Student: The target is the molybdopterin synthase catalytic subunit: MSIHVDVTDAVLDPVTALDHCSAPGHGAADLFIGRVRDINLGRQVLAVSYDLHAVLCRNVFSEICAEARQQWGEGIHLWLAHRHGRLEVGEASVIAAASSRHRDESFKACRYLVEQMKHRAPIWKQEHYFDGDSEWVKGHALCGGSGDR

The starting design is a 77-residue minibinder: MKKKVAVLRPDPKGEVYLREIEFTDDGEVIKRVIPIDEVSKDHPLYKSFMTLISEEDLKELVKRMRELAKKGVVEPI

Predicted starting complex, target first:
Amino acid sequence: MSIHVDVTDAVLDPVTALDHCSAPGHGAADLFIGRVRDINLGRQVLAVSYDLHAVLCRNVFSEICAEARQQWGEGIHLWLAHRHGRLEVGEASVIAAASSRHRDESFKACRYLVEQMKHRAPIWKQEHYFDGDSEWVKGHALCGGSGDR
Amino acid sequence: MKKKVAVLRPDPKGEVYLREIEFTDDGEVIKRVIPIDEVSKDHPLYKSFMTLISEEDLKELVKRMRELAKKGVVEPI
């Protein structure tokens, strides 16, 4: 299958995405990995929790992938997956990948997947900061809110 | 006309909107913002969005968005 979309609580594997995004006639592949960073708005981040509406996400991801094929070729391979649940710093929250005959299409398709997902998908995140109160380190209430896109 | 999509989003006050976004060569433009409680089922933006979700799931999603936005602990990616 040329398109793979998923939402999952499992660890995302970039090698699986690159294996999907290959074909004998594809001279190019591109991969994007979004990872939890250790800082947000000047505050130290312990973890990020992602919540999402799974059915709508899959349908939105599929629509985005179909649009990318229409724009850059029906033969391209596409992979778009987002993880949900609590992720530690350094863990991948999203993997997007594309492969195509030549590099221009794979660059454009991969970027399209990421940008459209961020604009359209029902995915929310909650930052868990270290500099809250000490009970936050134990995982109770923390005030969310991030200006990061 | 490039691409127009319907997107459901809360605002910081906990209101939930159906948002029309147009993507062009120059970037994205938010064309229309309609409160989800005020949009007609016949509205083209609503019809477009409802190709992606059932009415039952929409009600649950709106309730969840209101709860999350009121708590202030979750943001869109």

Where do they meet?

Tutor: The site spans target helices carrying L56, N59, E63, E67, H119 and R120, a loop bearing H53, and strands carrying Y50, D51 and I123 through Q126. All structures and changes in binding here are predictions rather than measurements.

Student: Would you expect I77D to help the binder engage the target?

Tutor: No, it is predicted to hinder engagement. I77 ends the binder's last loop, nestling against target Y50, M117, K118 and I123 and pairing backbones with I123. Aspartate only grazes target K118 and K125, probably because a charge suits this largely hydrophobic patch poorly. A new hydrogen bond from binder E28 to target H119 does not compensate.

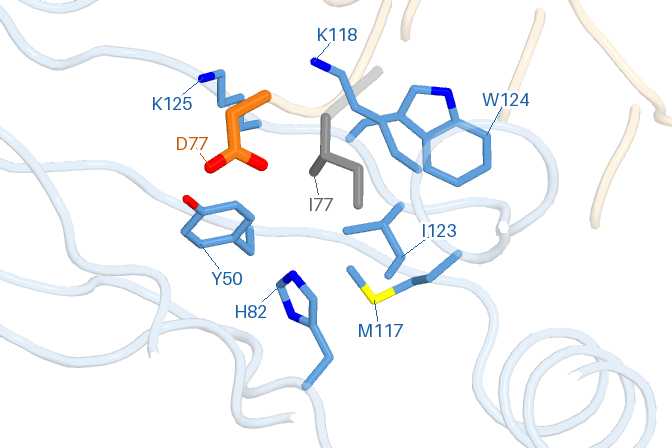
I77D, with the old side chain gray, the new one orange, and target residues including Y50, M117 and I123 blue. These views use one predicted model apiece and draw its polar contacts as dashes; the text goes by what most predictions agree on, which may be fewer bonds.

Student: Tell me plainly whether E75F helps or harms binding.

Tutor: Neither, really, in the prediction. Binder loop residue E75 pairs backbones with target K125 but sits near the like-charged E127. Phenylalanine rests on target W124 instead, while the binder shifts and its I77 leaves target Y50 and I123. Gains and losses may cancel, and the starting design stays.

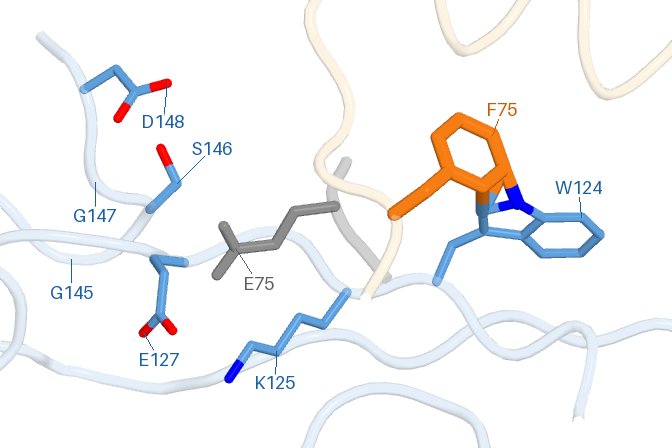
E75F near target W124, K125 and E127.

Student: Do F49Y, L52H and D57F give better affinity than the running best has?

Tutor: No, far poorer predicted affinity. In the binder's first helix, F49 and L52 cover target L56, while D57 in its second meets target H53. The variant cannot be placed reliably, so no contacts show which mutation is responsible.

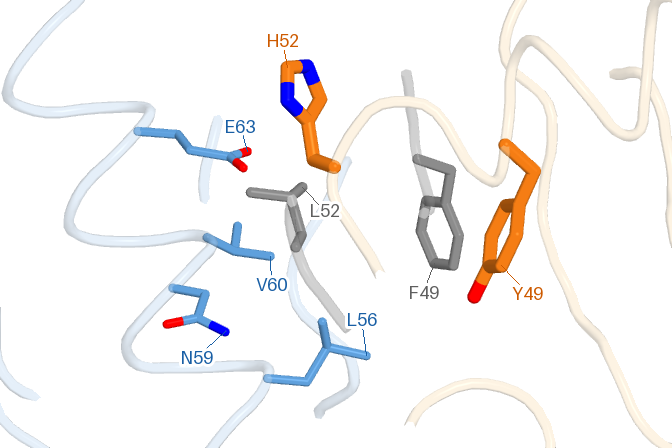
L52H and F49Y with target L56, N59, V60 and E63.

Student: Does combining P10N, F23A and L52W improve binding, or is it a liability?

Tutor: It's a large predicted liability. F23, on the binder's second strand, spans target Q116, H119 and R120, whereas alanine reaches only H119. Binder W52 adds target V60 and E63, and N10 loses a faint touch on target W124. The binder also shifts, loosening its I77. Losing the F23 ring plausibly matters, but that is not isolated.

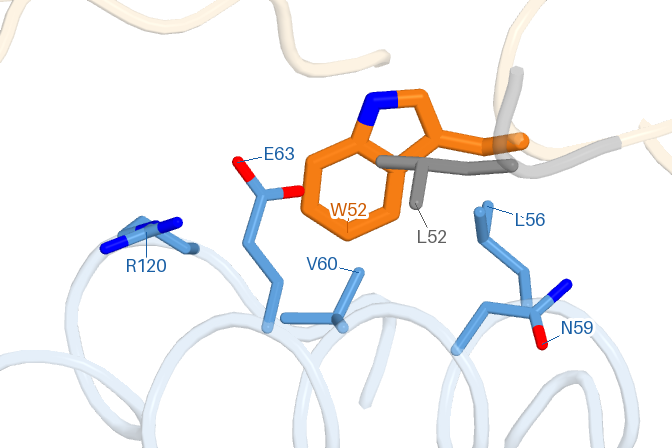
L52W beside target L56, N59, V60 and E63.

Student: Does the variant with R9L and P76M still hold onto the target as well as before?

Tutor: No, it is expected to hold on less well. R9, on the binder's first strand, hydrogen-bonds to the backbone of target H119 and A121, which leucine's side chain cannot do. In the binder's last loop, M76 keeps target W124 and adds P122, apparently without making up the difference.

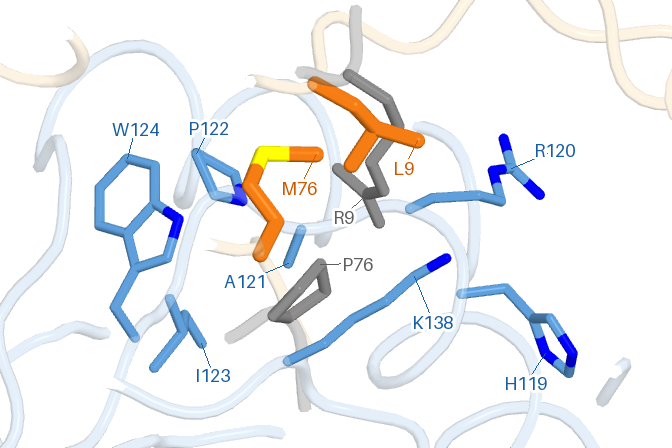
P76M and R9L with target H119, A121, P122 and W124.

Student: Would you expect R9E, D57Q and E75K to help engagement?

Tutor: No, the prediction is that they hinder it. Binder E9 forms a salt bridge with target K138, but Q57 only brushes target H53 and V55, and K75 loses its backbone bond to target K125. The binder shifts, gaining contacts through its E28 and R64 while pulling I77 off target Y50 and I123, which may outweigh those gains.

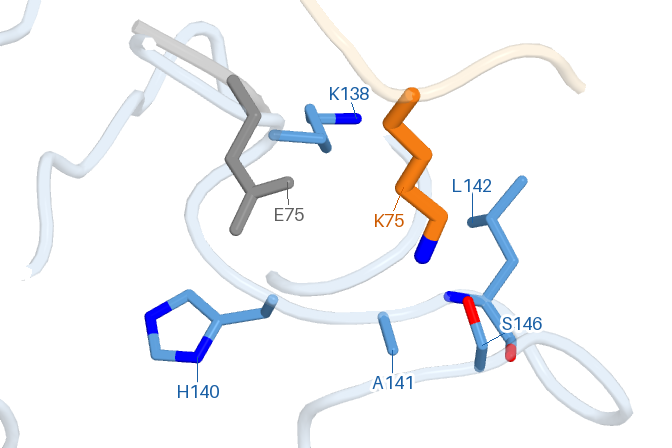
E75K near target K138, H140 and L142, with the old binder laid onto the new pose.

Student: Does K3V help or harm binding?

Tutor: It helps predicted binding, and this variant becomes the running best. K3, on the binder's first strand, forms a salt bridge with target E67 but lies near the positive R120. Valine touches both only lightly, and binder R64 gains a hydrogen bond to the backbone of target L52. Relieving repulsion may be worth more than the salt bridge.

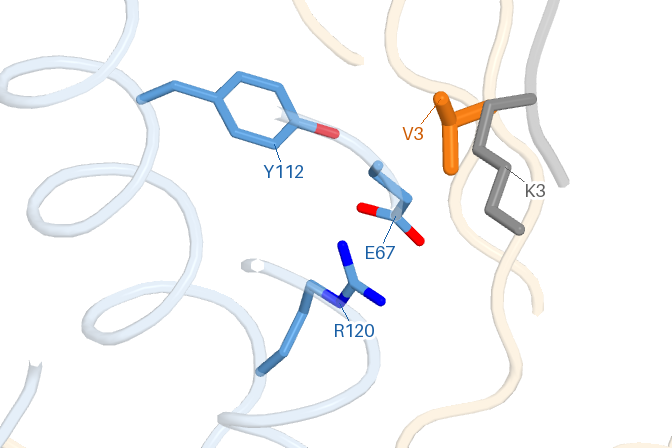
K3V with target E67, Y112 and R120.

Student: Does L52H alone give better affinity than the running best has?

Tutor: No, much poorer computed affinity. Binder L52 now lies against target L56, N59 and E63. Histidine keeps the L56 contact and a backbone hydrogen bond to N59, but trades the other packing for a hydrogen bond to E63. Leucine's nonpolar fit seems more valuable.

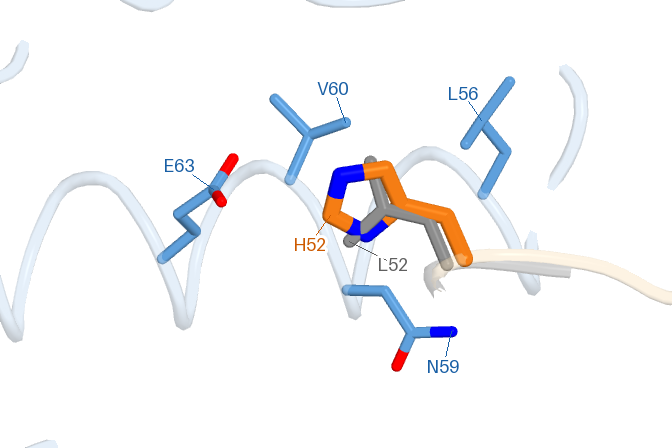
L52H against target L56, N59, V60 and E63.

Student: Do I30V and G72A improve binding, or are they a liability?

Tutor: They're a large liability in the model. Binder position 30, on the third strand, has no stable target contact either way, and loop residue G72 merely skims target V137, a touch that alanine loses. The binder shifts and its I77 leaves target Y50, but the contacts hardly explain so large a drop.

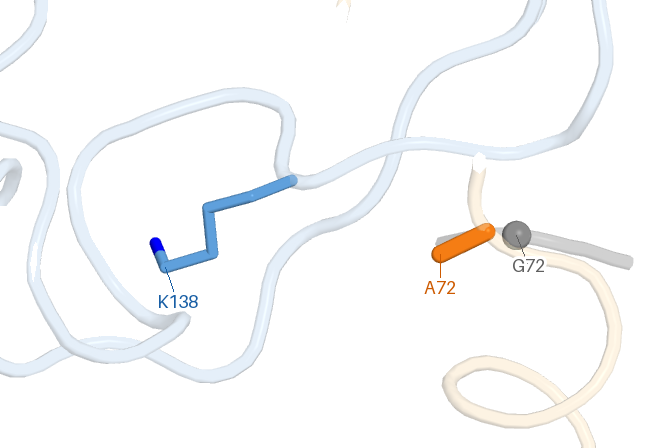
G72A with target K138.

Student: Does the I53L variant hold on as well as before?

Tutor: No, it is predicted to hold on less well. I53, in the loop between the binder's helices, leans on target L56, whereas leucine finds no lasting contact. Both are hydrophobic and equal in size, so where the side chain branches probably matters.

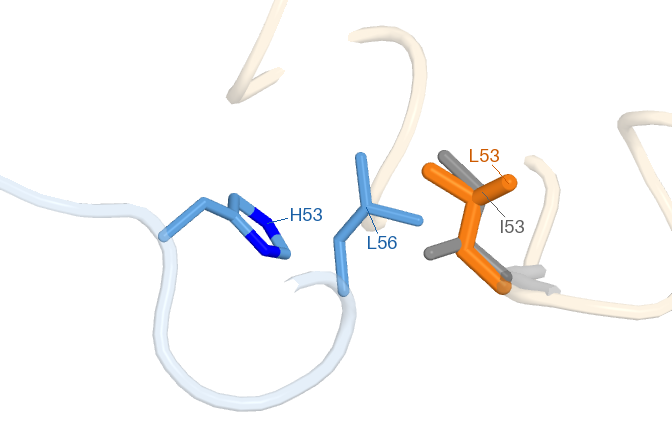
I53L near target H53 and L56.

Student: Would you expect F23Y to help the binder engage?

Tutor: No, it is expected to hinder engagement greatly. Tyrosine covers target Q116, H119 and R120 just as phenylalanine does, so the contacts don't explain the result. One possibility is that the added hydroxyl loses water without finding a partner.

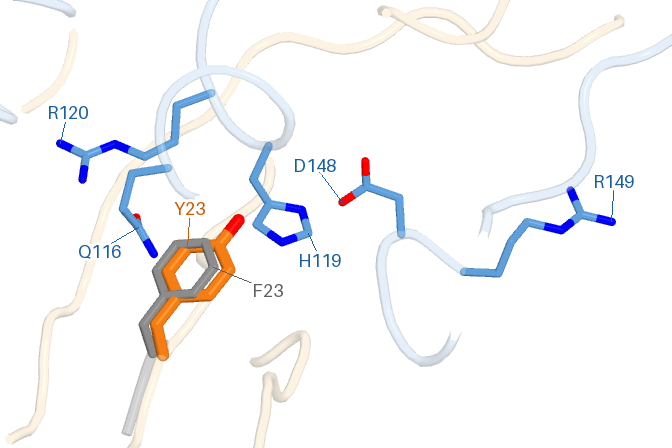
F23Y against target Q116, H119 and R120.

Student: Plainly, does I77E help or harm?

Tutor: It harms modelled binding. Glutamate preserves the backbone pairing with target I123 but gives up the packing against Y50, M117, K118 and I123. Together with I77D, this suggests the patch wants a hydrophobic side chain as well as the backbone bond.

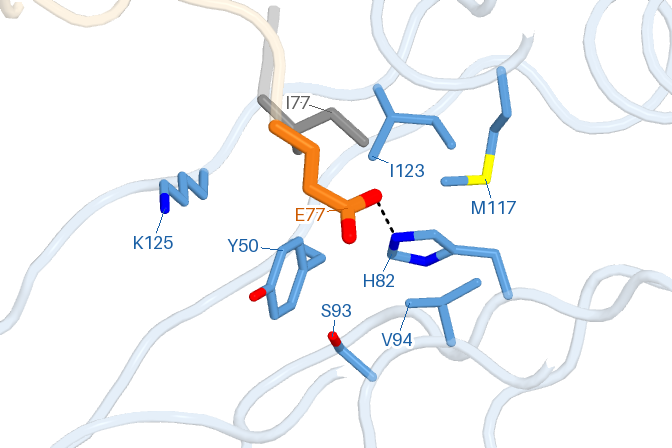
I77E among target Y50, M117, I123 and K125.

Student: Do F23W, L52Q and K71R give better affinity than the running best?

Tutor: No, far poorer predicted affinity. Binder W23 loses target R120, and Q52 stops packing against target N59, though its backbone bond survives. In the binder's second helix, R71 swaps a glancing contact with target K138 for one with Q126. Either packing loss could matter, but their effects cannot be separated.

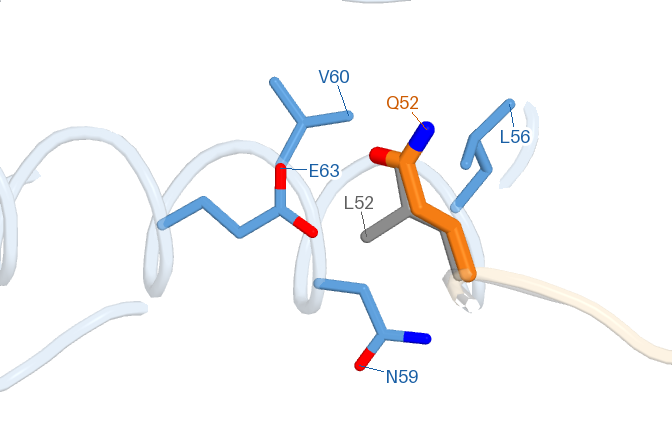
L52Q with target L56, N59, V60 and E63.

Student: Are I30N and I53F an improvement or a liability?

Tutor: A large predicted liability. No dependable bound arrangement emerges, so there are no new contacts to read. Phenylalanine might fit poorly where binder I53 meets target L56, or asparagine might unsettle the binder's third strand.

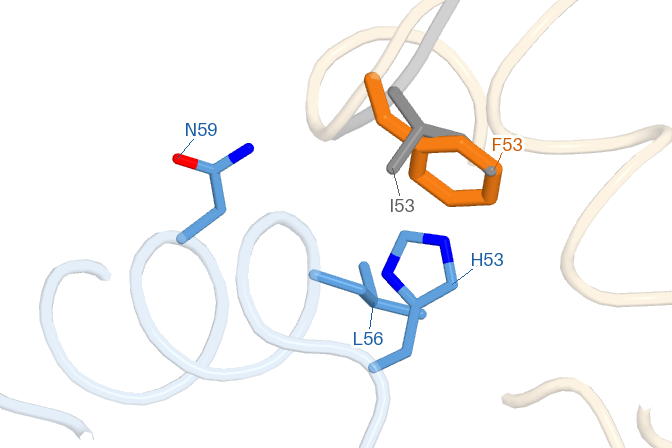
I53F with target H53, L56 and N59.

Student: With R9G, E28P and E75D, does the binder still hold on as well?

Tutor: Yes, about as well by prediction, so the running best stays. Binder G9 loses the bond to target H119's backbone, while P28, on the third strand, still rests against H119. Binder position 75, only in light contact by now, moves from target W124 to K138. As the binder shifts, its V73 gains target V137 and its I77 loses target Y50, perhaps an even trade.

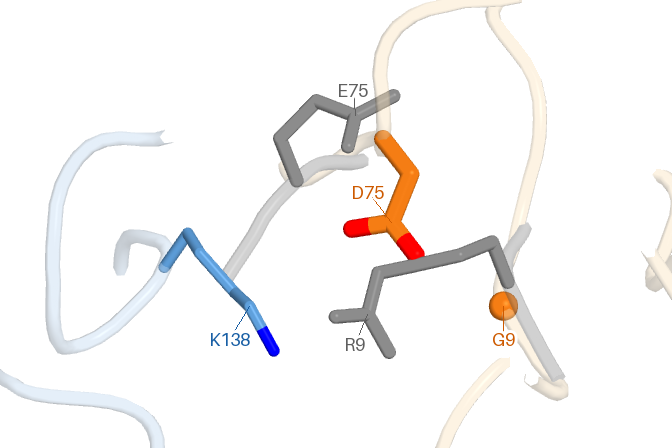
E75D and R9G with target K138, the old binder laid onto the new pose.

Student: Would you expect A6P and E28M to help engagement?

Tutor: Yes, they are predicted to help, and both join K3V in the running best. Binder position 6, on the first strand, has no stable target contact before or after, and M28 meets target H119 as glutamate does. The contacts leave the gain unexplained, though proline might stiffen the binder or methionine might suit the histidine ring better.

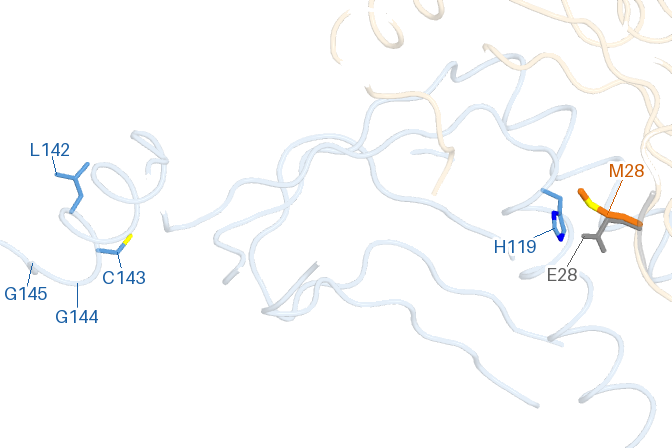
E28M near target H119, L142 and C143.

Student: Tell me whether R9S, M28K and R64K help or harm binding.

Tutor: They help in the model, and all three are carried forward. Binder S9 loses the bond to target H119's backbone, but K28 both lies against H119 and hydrogen-bonds to it. K64, in the binder's second helix, keeps the salt bridge to target D51 and the bond to target L52's backbone. Some packing against target H53 and W124 disappears. The new hydrogen bond may contribute, but no single mutation can take the credit.

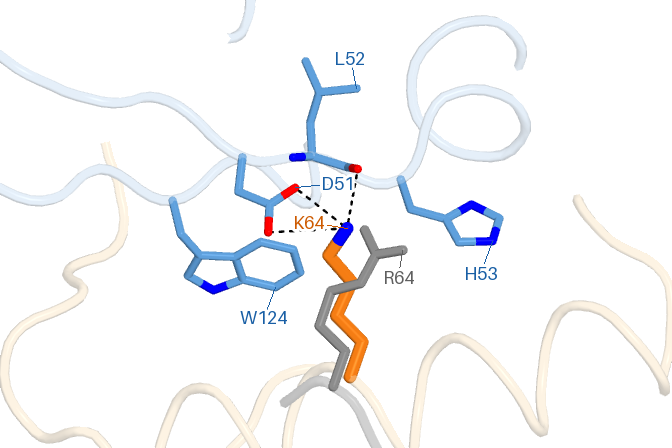
R64K with target D51, L52, H53 and W124.

Student: Does L61V give better affinity than the running best has?

Tutor: No, about equal computed affinity, so it is not kept. In the binder's second helix, valine retains target H53 and adds L56. Meanwhile binder V3 loses its packing against target E67, and binder K64 exchanges its hydrogen bond to target L52 for packing. These changes seem to balance.

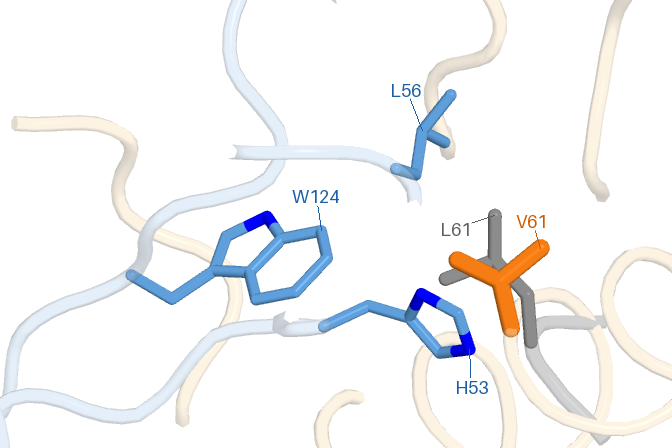
L61V beside target H53, L56 and W124.

Student: Does I53Y improve binding, or is it a liability?

Tutor: It's a large predicted liability. Binder I53 sits against target L56, and with tyrosine there the complex has no trustworthy placement. A bulky ring probably fits badly at a position where even leucine falls short.

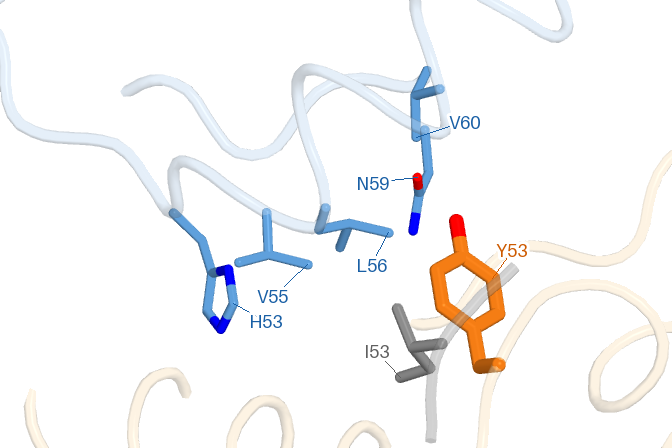
I53Y with target H53, V55, L56 and N59.

Student: Which design comes out best overall?

Tutor: The one carrying K3V, A6P, R9S, E28K and R64K relative to the start. It is predicted to bind far better, with a confidently modelled interface. Its sequence is: MKVKVPVLSPDPKGEVYLREIEFTDDGKVIKRVIPIDEVSKDHPLYKSFMTLISEEDLKELVKKMRELAKKGVVEPI

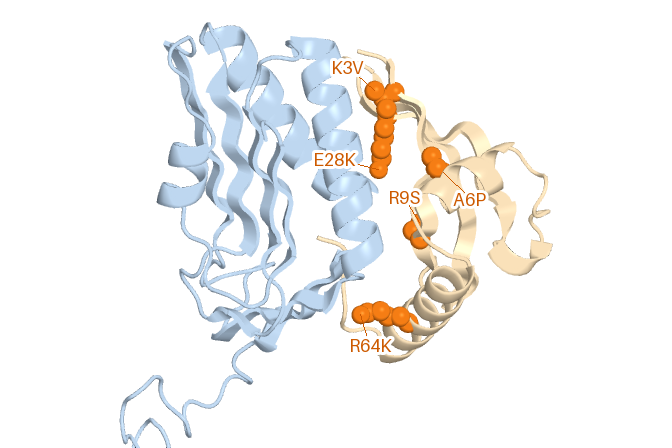
The final complex, with the target pale blue, the binder pale orange and the side chains that differ from the start as orange spheres.

Student: So what does this target want from a binder?

Tutor: The predictions favor hydrophobic side chains of particular shapes. These are binder F23 across target Q116, H119 and R120, binder L52 and I53 on target L56, and binder I77 among target Y50, M117 and I123, with its backbone paired to I123. Binder M65, L68, V74 and P76 cover target W124, though none is tested alone.

Around these, the predictions favor valine over lysine at binder position 3, near target R120. The best design also has lysine at binder 28 bonding to target H119 and a positive charge at binder 64 facing target D51, although the evidence there comes from combined mutations. Binder positions 61 and 75 tolerate some change, and R9 can be replaced in some combinations.

They disfavor acids at binder 77, histidine at 52, tyrosine at 23, and leucine or aromatic rings at 53. Even a conservative swap at these positions can cost predicted binding, and an extra hydrogen bond need not repay lost packing.